# Mutating a nanobody against leucine-responsive regulatory protein

An aspartate projects from a helix of the alphaproteobacterial leucine-responsive regulatory protein, placing a negative charge beside a hydrophobic patch and the edge of a strand. This was the site for the nanobody below. All structures and outcomes here were computed by a predictive model, and real binding may differ.

Target sequence: MLDEFDIRILRAIQRSGDLTQAQLAEKVHLSASQCARRLERLRRDGYIGRTVTLLDREKLGLAVLAHLLISLREHQREQNEAFRKFVMDAPEVLECHMQSGDIDLLLKVAVRDLDALADFIDRLIGVTGGLAALRSSIVLRSIKTSNELAVD

Starting nanobody: EVQLQASGGGLVQAGGSLRLSCAASGSGFSVNSWAWYRQSPGKERELVAKSKGGTTDYADSVKGRFTISNDAAKNTVDLQMNSLKPEDTAVYYCNALVFPYGPFILEYLLVWGQGTQVTVSS

Predicted complex (target, then binder):
């Protein structure tokens, strides 16, 4: 069960993944040894996953962010290994979700421009032998993006 | 709304030729790419030919026999099929990746035509 200090640790590390253990201990009002022990337990118990660095997409020249809404053909809903491999290997794909409702899959992709988006879509359609439907929806403005989870 | 209409299928003897045509209709769109697919009974739908800009690509089984071409002014794509074999018998489908124009639309959309039967008798 998470106590108040565990919650402070989780909140702090989500906001600043580059804190040293000493900096973290000071921020959450624990001794260094207590903070280290709690971190070890939180990782062992699976509350803390892997750590990554977030990059600035636009400064890297990936100006187009788009969602692809995909419907699969009937056979593909049960056999989609080519699709899965393509998506797992494609650096353009940031997310791929199978979802409920009329649309089978939602992809999030980042590319340099609209031509690159069209090229990616053409490759996806070709590798899968065609899709039942596909529509892209291009992000005009990101109002909020967050990886921070509410911890209570 | 963009729709595709395929035509030109039929029955032909082995060694013969057929020309399929697919026309895109609707208002306010451009075509980014065209493709022809085919599906034989009991088999998966497979790519036959695709065209984007000046670049074309073909399945190995049809190279040298089939030619894809498009007319941007008419928004049509054709598939010229020469030296037809019984193995080419299938339902042929065209598709297009289109880009609708509009103040509230900025998206690529995949559109399929209805299938057209091609039967090659020996």

At the start, that aspartate, Asp122, met the nanobody's Ser33 in loop CDR1 and Lys52 in CDR2. CDR3 paired its backbone with target Leu134 and Ser136 while reaching side chains toward the helix. Below, mutated residues always belong to the nanobody, and their contact partners to the target.

1. N95Y+L97I+Y108M altered CDR3. Asn95 had no stable partner, Leu97 touched Ala118 and Ile121, and Tyr108 spanned the helix patch and Ser136. The mutant was far inferior to the start by the score. It could not be placed reliably on the target, leaving the responsible mutation unknown.

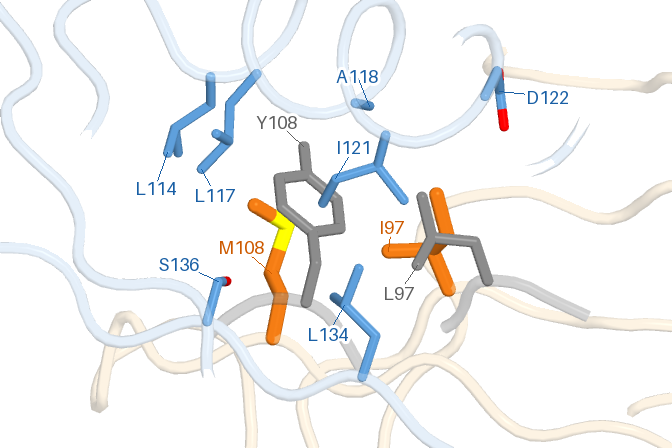
Y108M+L97I near target Ala118, Ile121 and Ser136, with old side chains gray, new ones orange and target residues blue. In every panel, a dashed line is a polar contact in that particular model; only those that persist from model to model count as bonds in the text.

2. V31I+G54E+P100V changed one residue in each CDR, none in steady contact with the target. By the score it was far superior, and it became the best design so far, with all three mutations carried forward. The new residues also lacked steady partners, so their contacts did not explain the gain; altered loop shape was one possibility.

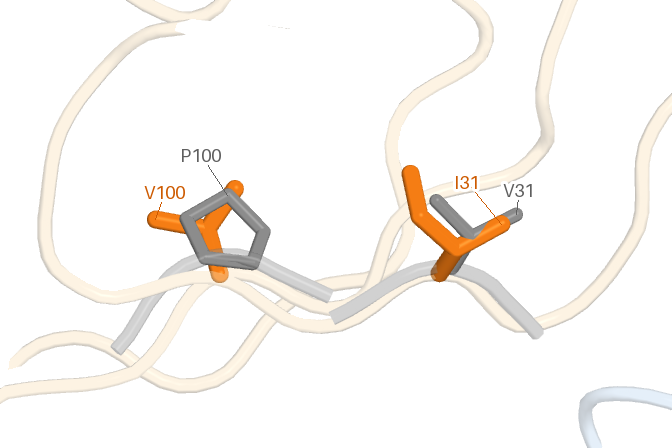
V31I+P100V, with no target residue near enough to draw.

3. E107S+L109Y+L110Y lay in CDR3, where Glu107 formed a salt bridge with Arg135, Leu109 rested against that arginine, and Leu110 nestled among Ile125, Leu131 and Leu134. This mutant scored as far inferior to the best design so far. Ser107 hydrogen-bonded to the Ser136 backbone, and both tyrosines kept the leucines' partners, Tyr110 adding Gly130. Lost charge pairing or extra bulk may have hurt.

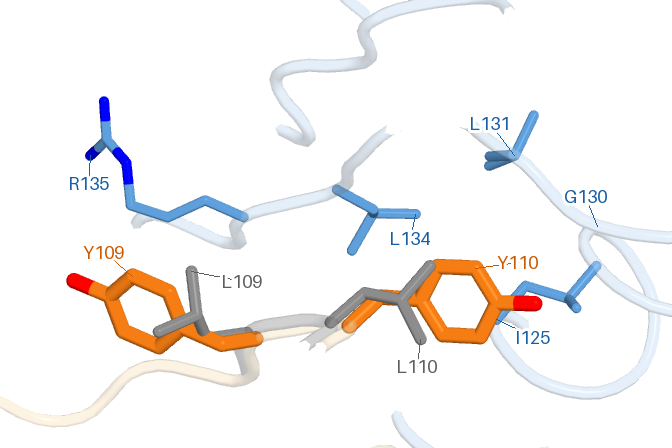
L110Y+L109Y beside target Ile125, Leu131, Leu134 and Arg135.

4. N32R+Y108L replaced Asn32 in CDR1, which grazed Ala118 and Asp122, and Tyr108, which covered Leu117, Ala118 and Ile121 and hydrogen-bonded to the Leu114 backbone. The result was inferior by the score. Arg32 gained a salt bridge to Asp115, while Leu108 kept the hydrophobic partners but lost the Leu114 bond. Leucine perhaps filled the patch less well than a ring.

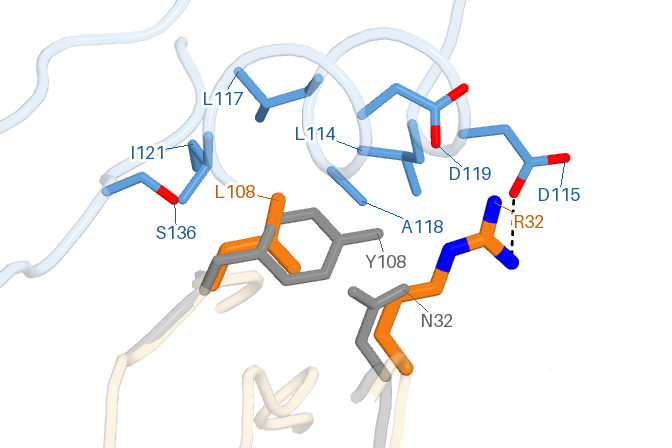
Y108L+N32R near target Leu114, Asp115, Ala118 and Ile121.

5. K52S+F99A+E107D changed Lys52, salt-bridged to Asp119 and Asp122, along with CDR3's Phe99, against Leu114, and Glu107, paired with Arg135. It proved inferior by the score. Ser52 hydrogen-bonded to Asp122 and Asp107 kept the salt bridge, but Ala99 lost contact and nanobody Leu106 left Ile138. The shorter side chains probably covered less of the target.

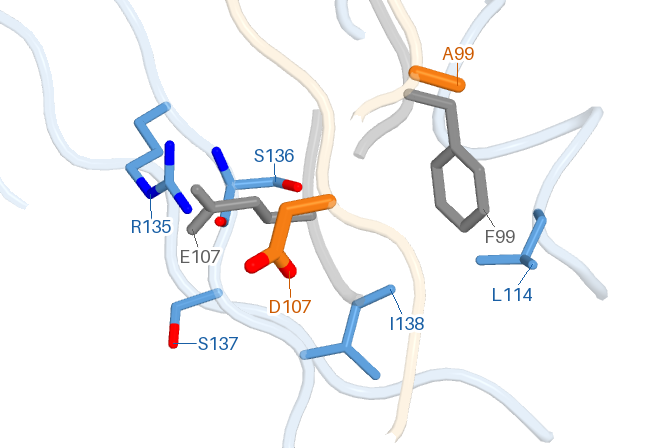
E107D+F99A with target Leu114, Arg135 and Ser136.

6. K52M+E107Q+Y108S replaced the partners of target Asp119, Asp122 and Arg135, plus the ring over Ile121. By the score, this combination was far inferior. No dependable pose emerged; removing charge pairing and hydrophobic surface together may have left too little to orient the nanobody.

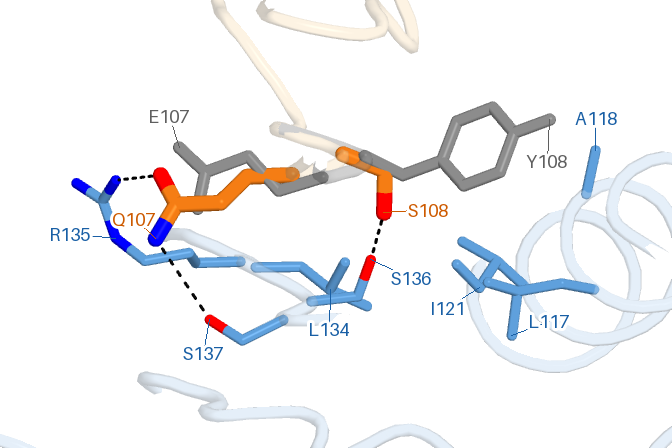
Y108S+E107Q near target Ile121, Arg135 and Ser136.

7. S33T+Y108S changed Ser33, hydrogen-bonded to Asp122, and again the tyrosine on the helix patch. The mutant was far inferior by the score. Thr33 only brushed Asp122, and Ser108 bonded to Ser136 but no longer covered the patch. Strand pairing survived, suggesting that it could not compensate for the lost side-chain contacts.

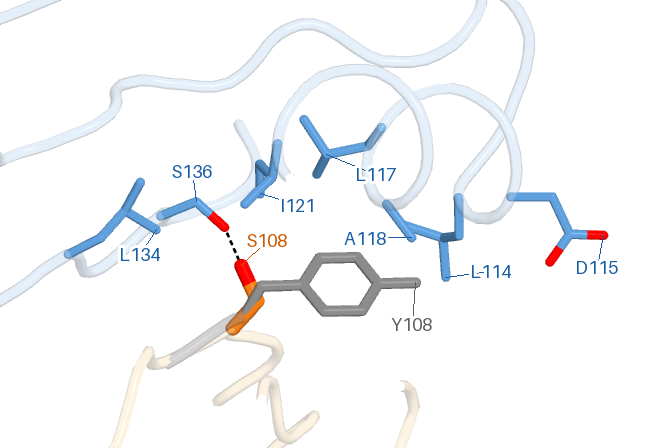
Y108S facing target Leu117, Ala118, Ile121 and Ser136.

8. N32M+L97F+L109F enlarged Asn32, lightly touching Ala118 and Asp122, Leu97, on Ile121, and Leu109, on Arg135. The score placed it as far inferior. Met32 skimmed Ala118 and both rings kept the leucines' partners. Nanobody Lys50 gained a salt bridge to Asp122 while Ser33 lost its bond there, so added bulk may have shifted the fit.

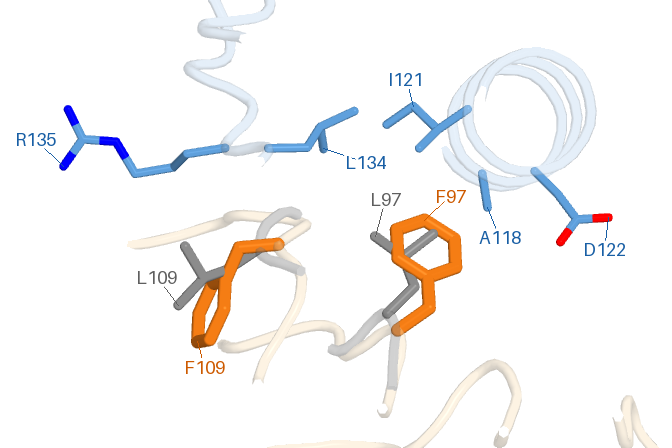
L97F+L109F beside target Ala118, Ile121 and Arg135.

9. K52N+L97I+L106Y altered the lysine bridging Asp119 and Asp122 and the CDR3 leucines on Ile121 and Ile138, respectively. It came out far inferior by the score. Asn52 had no stable partner, Ile97 added Ile125, Tyr106 moved to Leu114, and nanobody Ser33 lost its hydrogen bond. Leaving Asp122 poorly partnered was a plausible cost.

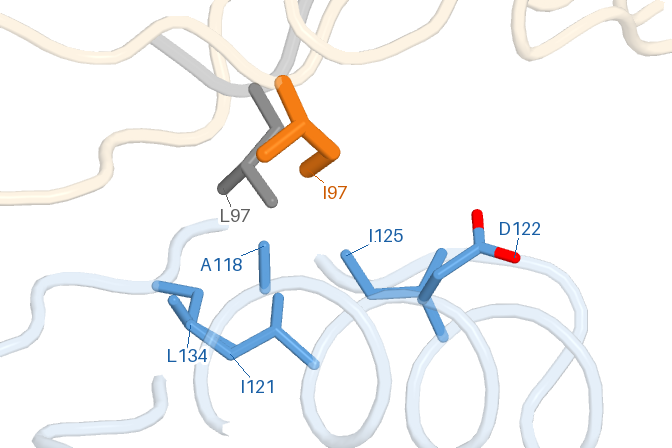
L97I near target Ile121, Asp122 and Ile125.

10. S30T+V100I modestly enlarged a CDR1 and a CDR3 residue, neither in regular contact with the target. The score was essentially unchanged, and the mutations were not kept. Both new residues stayed clear of the interface, which probably explained the tolerance.

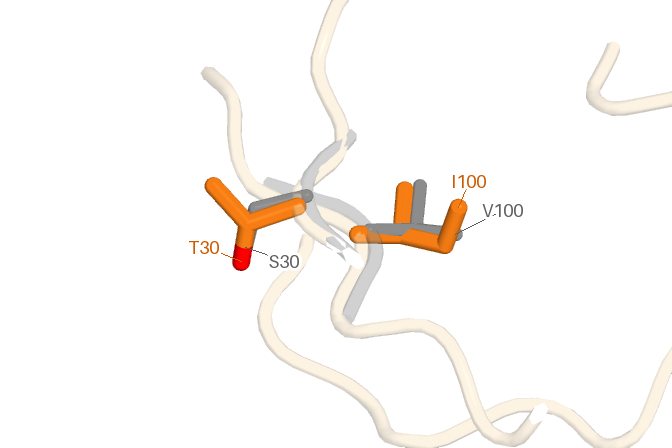
S30T+V100I, with no target residue within drawing range.

11. N32K+L106I+Y108L changed Asn32, at the margin of Ala118 and Asp122, Leu106, on Ile138, and Tyr108, on the helix patch. This mutant was far inferior by the score. Lys32 paired with Asp115, but Ile106 scarcely reached Ile138 and Leu108 lacked the Leu114 bond. As in mutant 4, a new salt bridge apparently failed to offset poorer CDR3 packing.

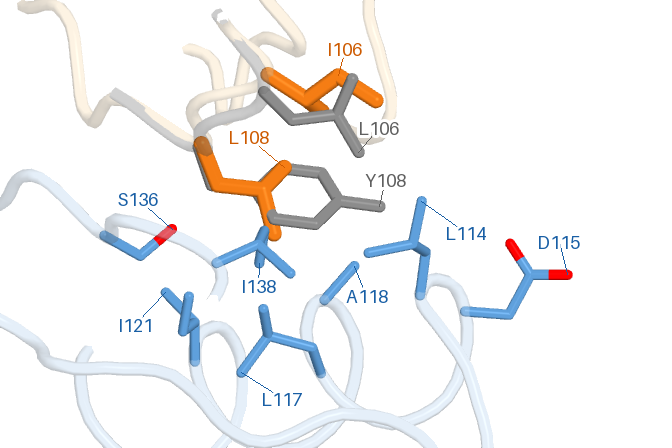
Y108L+L106I with target Leu114, Ile121, Ser136 and Ile138.

12. I31V+Y108F+L109R reverted the noncontacting Ile31, removed the hydroxyl bonded to Leu114, and replaced the leucine against Arg135. By the score it was about level with the best design so far, which was retained. Phe108 covered the helix patch, and Arg109 lay against Arg135 despite their like charges. This suggested that the ring at 108 mattered more than its hydroxyl, although compensating effects remained possible.

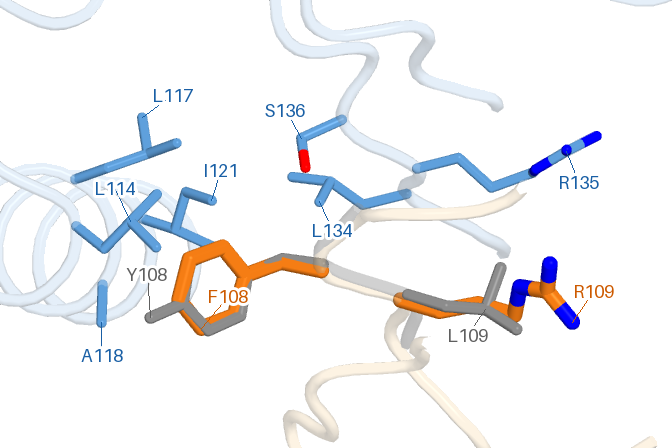
Y108F+L109R beside target Leu114, Ile121 and Arg135.

13. F99P+L110K replaced Phe99, on Leu114, and Leu110, among Ile125, Leu131 and Leu134. The pair was far inferior by the score. Its placement was uncertain, but proline could have distorted CDR3, and lysine's charge would be costly to bury among hydrophobic residues.

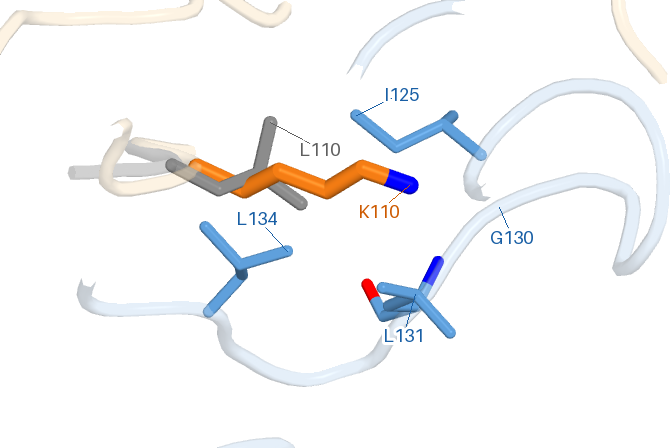
L110K overlaid on the earlier design's pose, near target Ile125, Leu131 and Leu134.

14. K52P+L97P+L109V changed the residues touching Asp119 and Asp122, Ile121, and Arg135, respectively. By the score the mutant was far inferior. There was no trustworthy pose to inspect. Proline restricts the backbone and lacks an amide hydrogen, so the loops may have lost their shape.

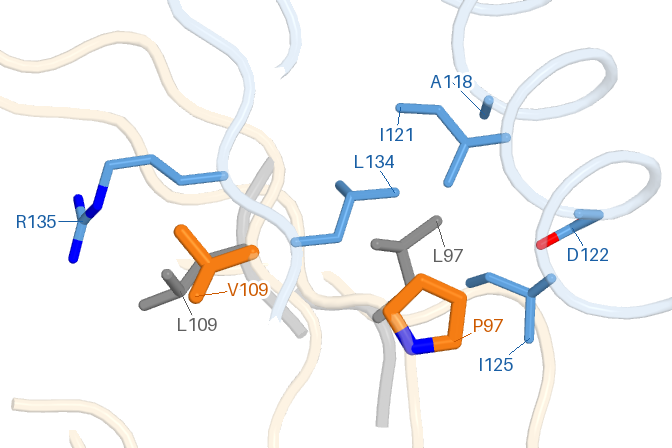
L97P+L109V near target Ile121, Leu134 and Arg135.

15. K50H+K52Y exchanged two CDR2 lysines: Lys50, without a steady partner, and Lys52, paired with Asp119 and Asp122. It was superior by the score and became the best design so far, carrying both mutations forward. His50 hydrogen-bonded to Asp122 and lay against it and Ile125, while Tyr52 also covered Asp122. Framework Glu44 gained a bond to the His75 backbone, and Leu47 reached Gly129. Close packing with a hydrogen bond apparently outweighed the lost salt bridges, though neither mutation was tested alone.

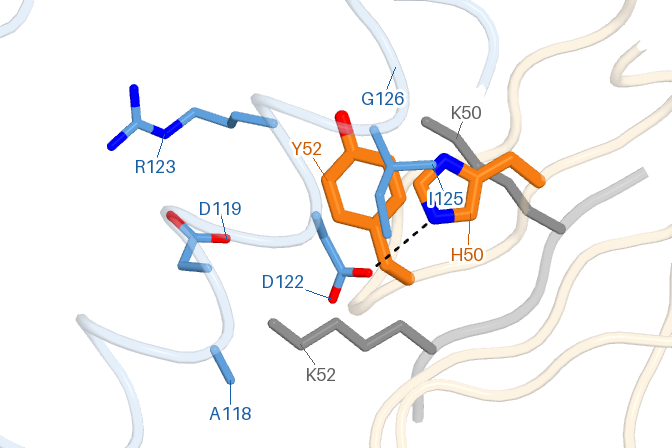
K52Y+K50H around target Asp119, Asp122 and Ile125.

16. Y108K+L109F replaced the tyrosine over Leu117, Ala118 and Ile121 and the leucine on Arg135. Against the updated design, it was far inferior by the score. The prediction settled on no reliable arrangement; a charge facing the hydrophobic patch was a likely problem.

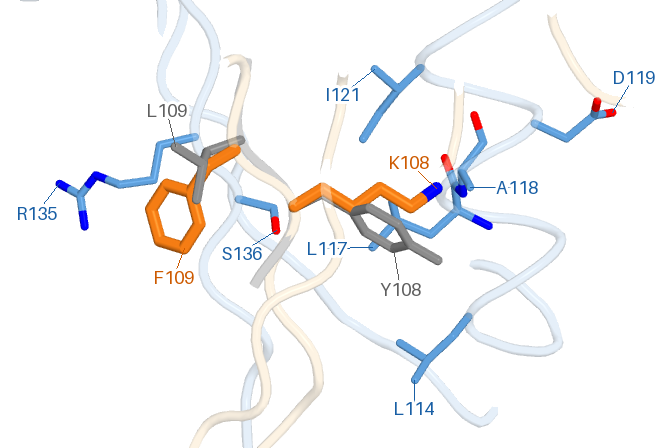
Y108K+L109F overlaid on the earlier design's pose, near target Leu117, Ile121 and Arg135.

17. S33F+L97I changed Ser33, bonded to Asp122, and Leu97, against Ala118 and Ile121. The outcome was far inferior by the score. Phe33 pressed on Ala118 and Asp122, Ile97 shifted toward Ile125, and nanobody positions 32 and 33 both lost hydrogen bonds to Asp122. Covering a carboxylate while removing its polar partners was probably unfavorable.

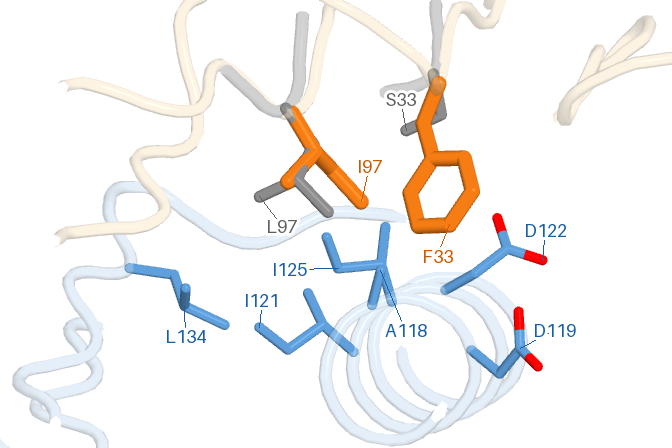
L97I+S33F beside target Ala118, Ile121, Asp122 and Ile125.

The best design overall was mutant 15, carrying V31I+K50H+K52Y+G54E+P100V. It was far superior to the start by the score, and its interface was predicted with confidence.

Final nanobody: EVQLQASGGGLVQAGGSLRLSCAASGSGFSINSWAWYRQSPGKERELVAHSYGETTDYADSVKGRFTISNDAAKNTVDLQMNSLKPEDTAVYYCNALVFVYGPFILEYLLVWGQGTQVTVSS

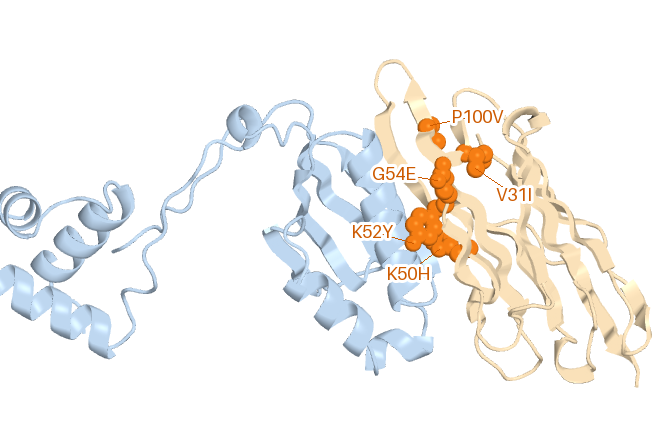
The final complex, with the target pale blue, the nanobody pale orange and side chains differing from the start as orange spheres.

The predictions favored a CDR3 that paired its backbone with target Leu134 and Ser136 and laid an aromatic ring at position 108 over Leu117, Ala118 and Ile121. Around it, the best nanobody kept leucines at 97, 106 and 110, Phe99 against Leu114, and Glu107 opposite Arg135. Target Asp122 was best served by hydrogen bonds from Asn32, Ser33 and His50, with Tyr52 alongside.

Because mutations came in groups, the cautions are tentative: the predictions disfavored nonaromatic residues at nanobody position 108, charge at 110, extra bulk at 33, replacing Leu97, and prolines at contact positions. Additional salt bridges did not rescue mutants that disturbed this core.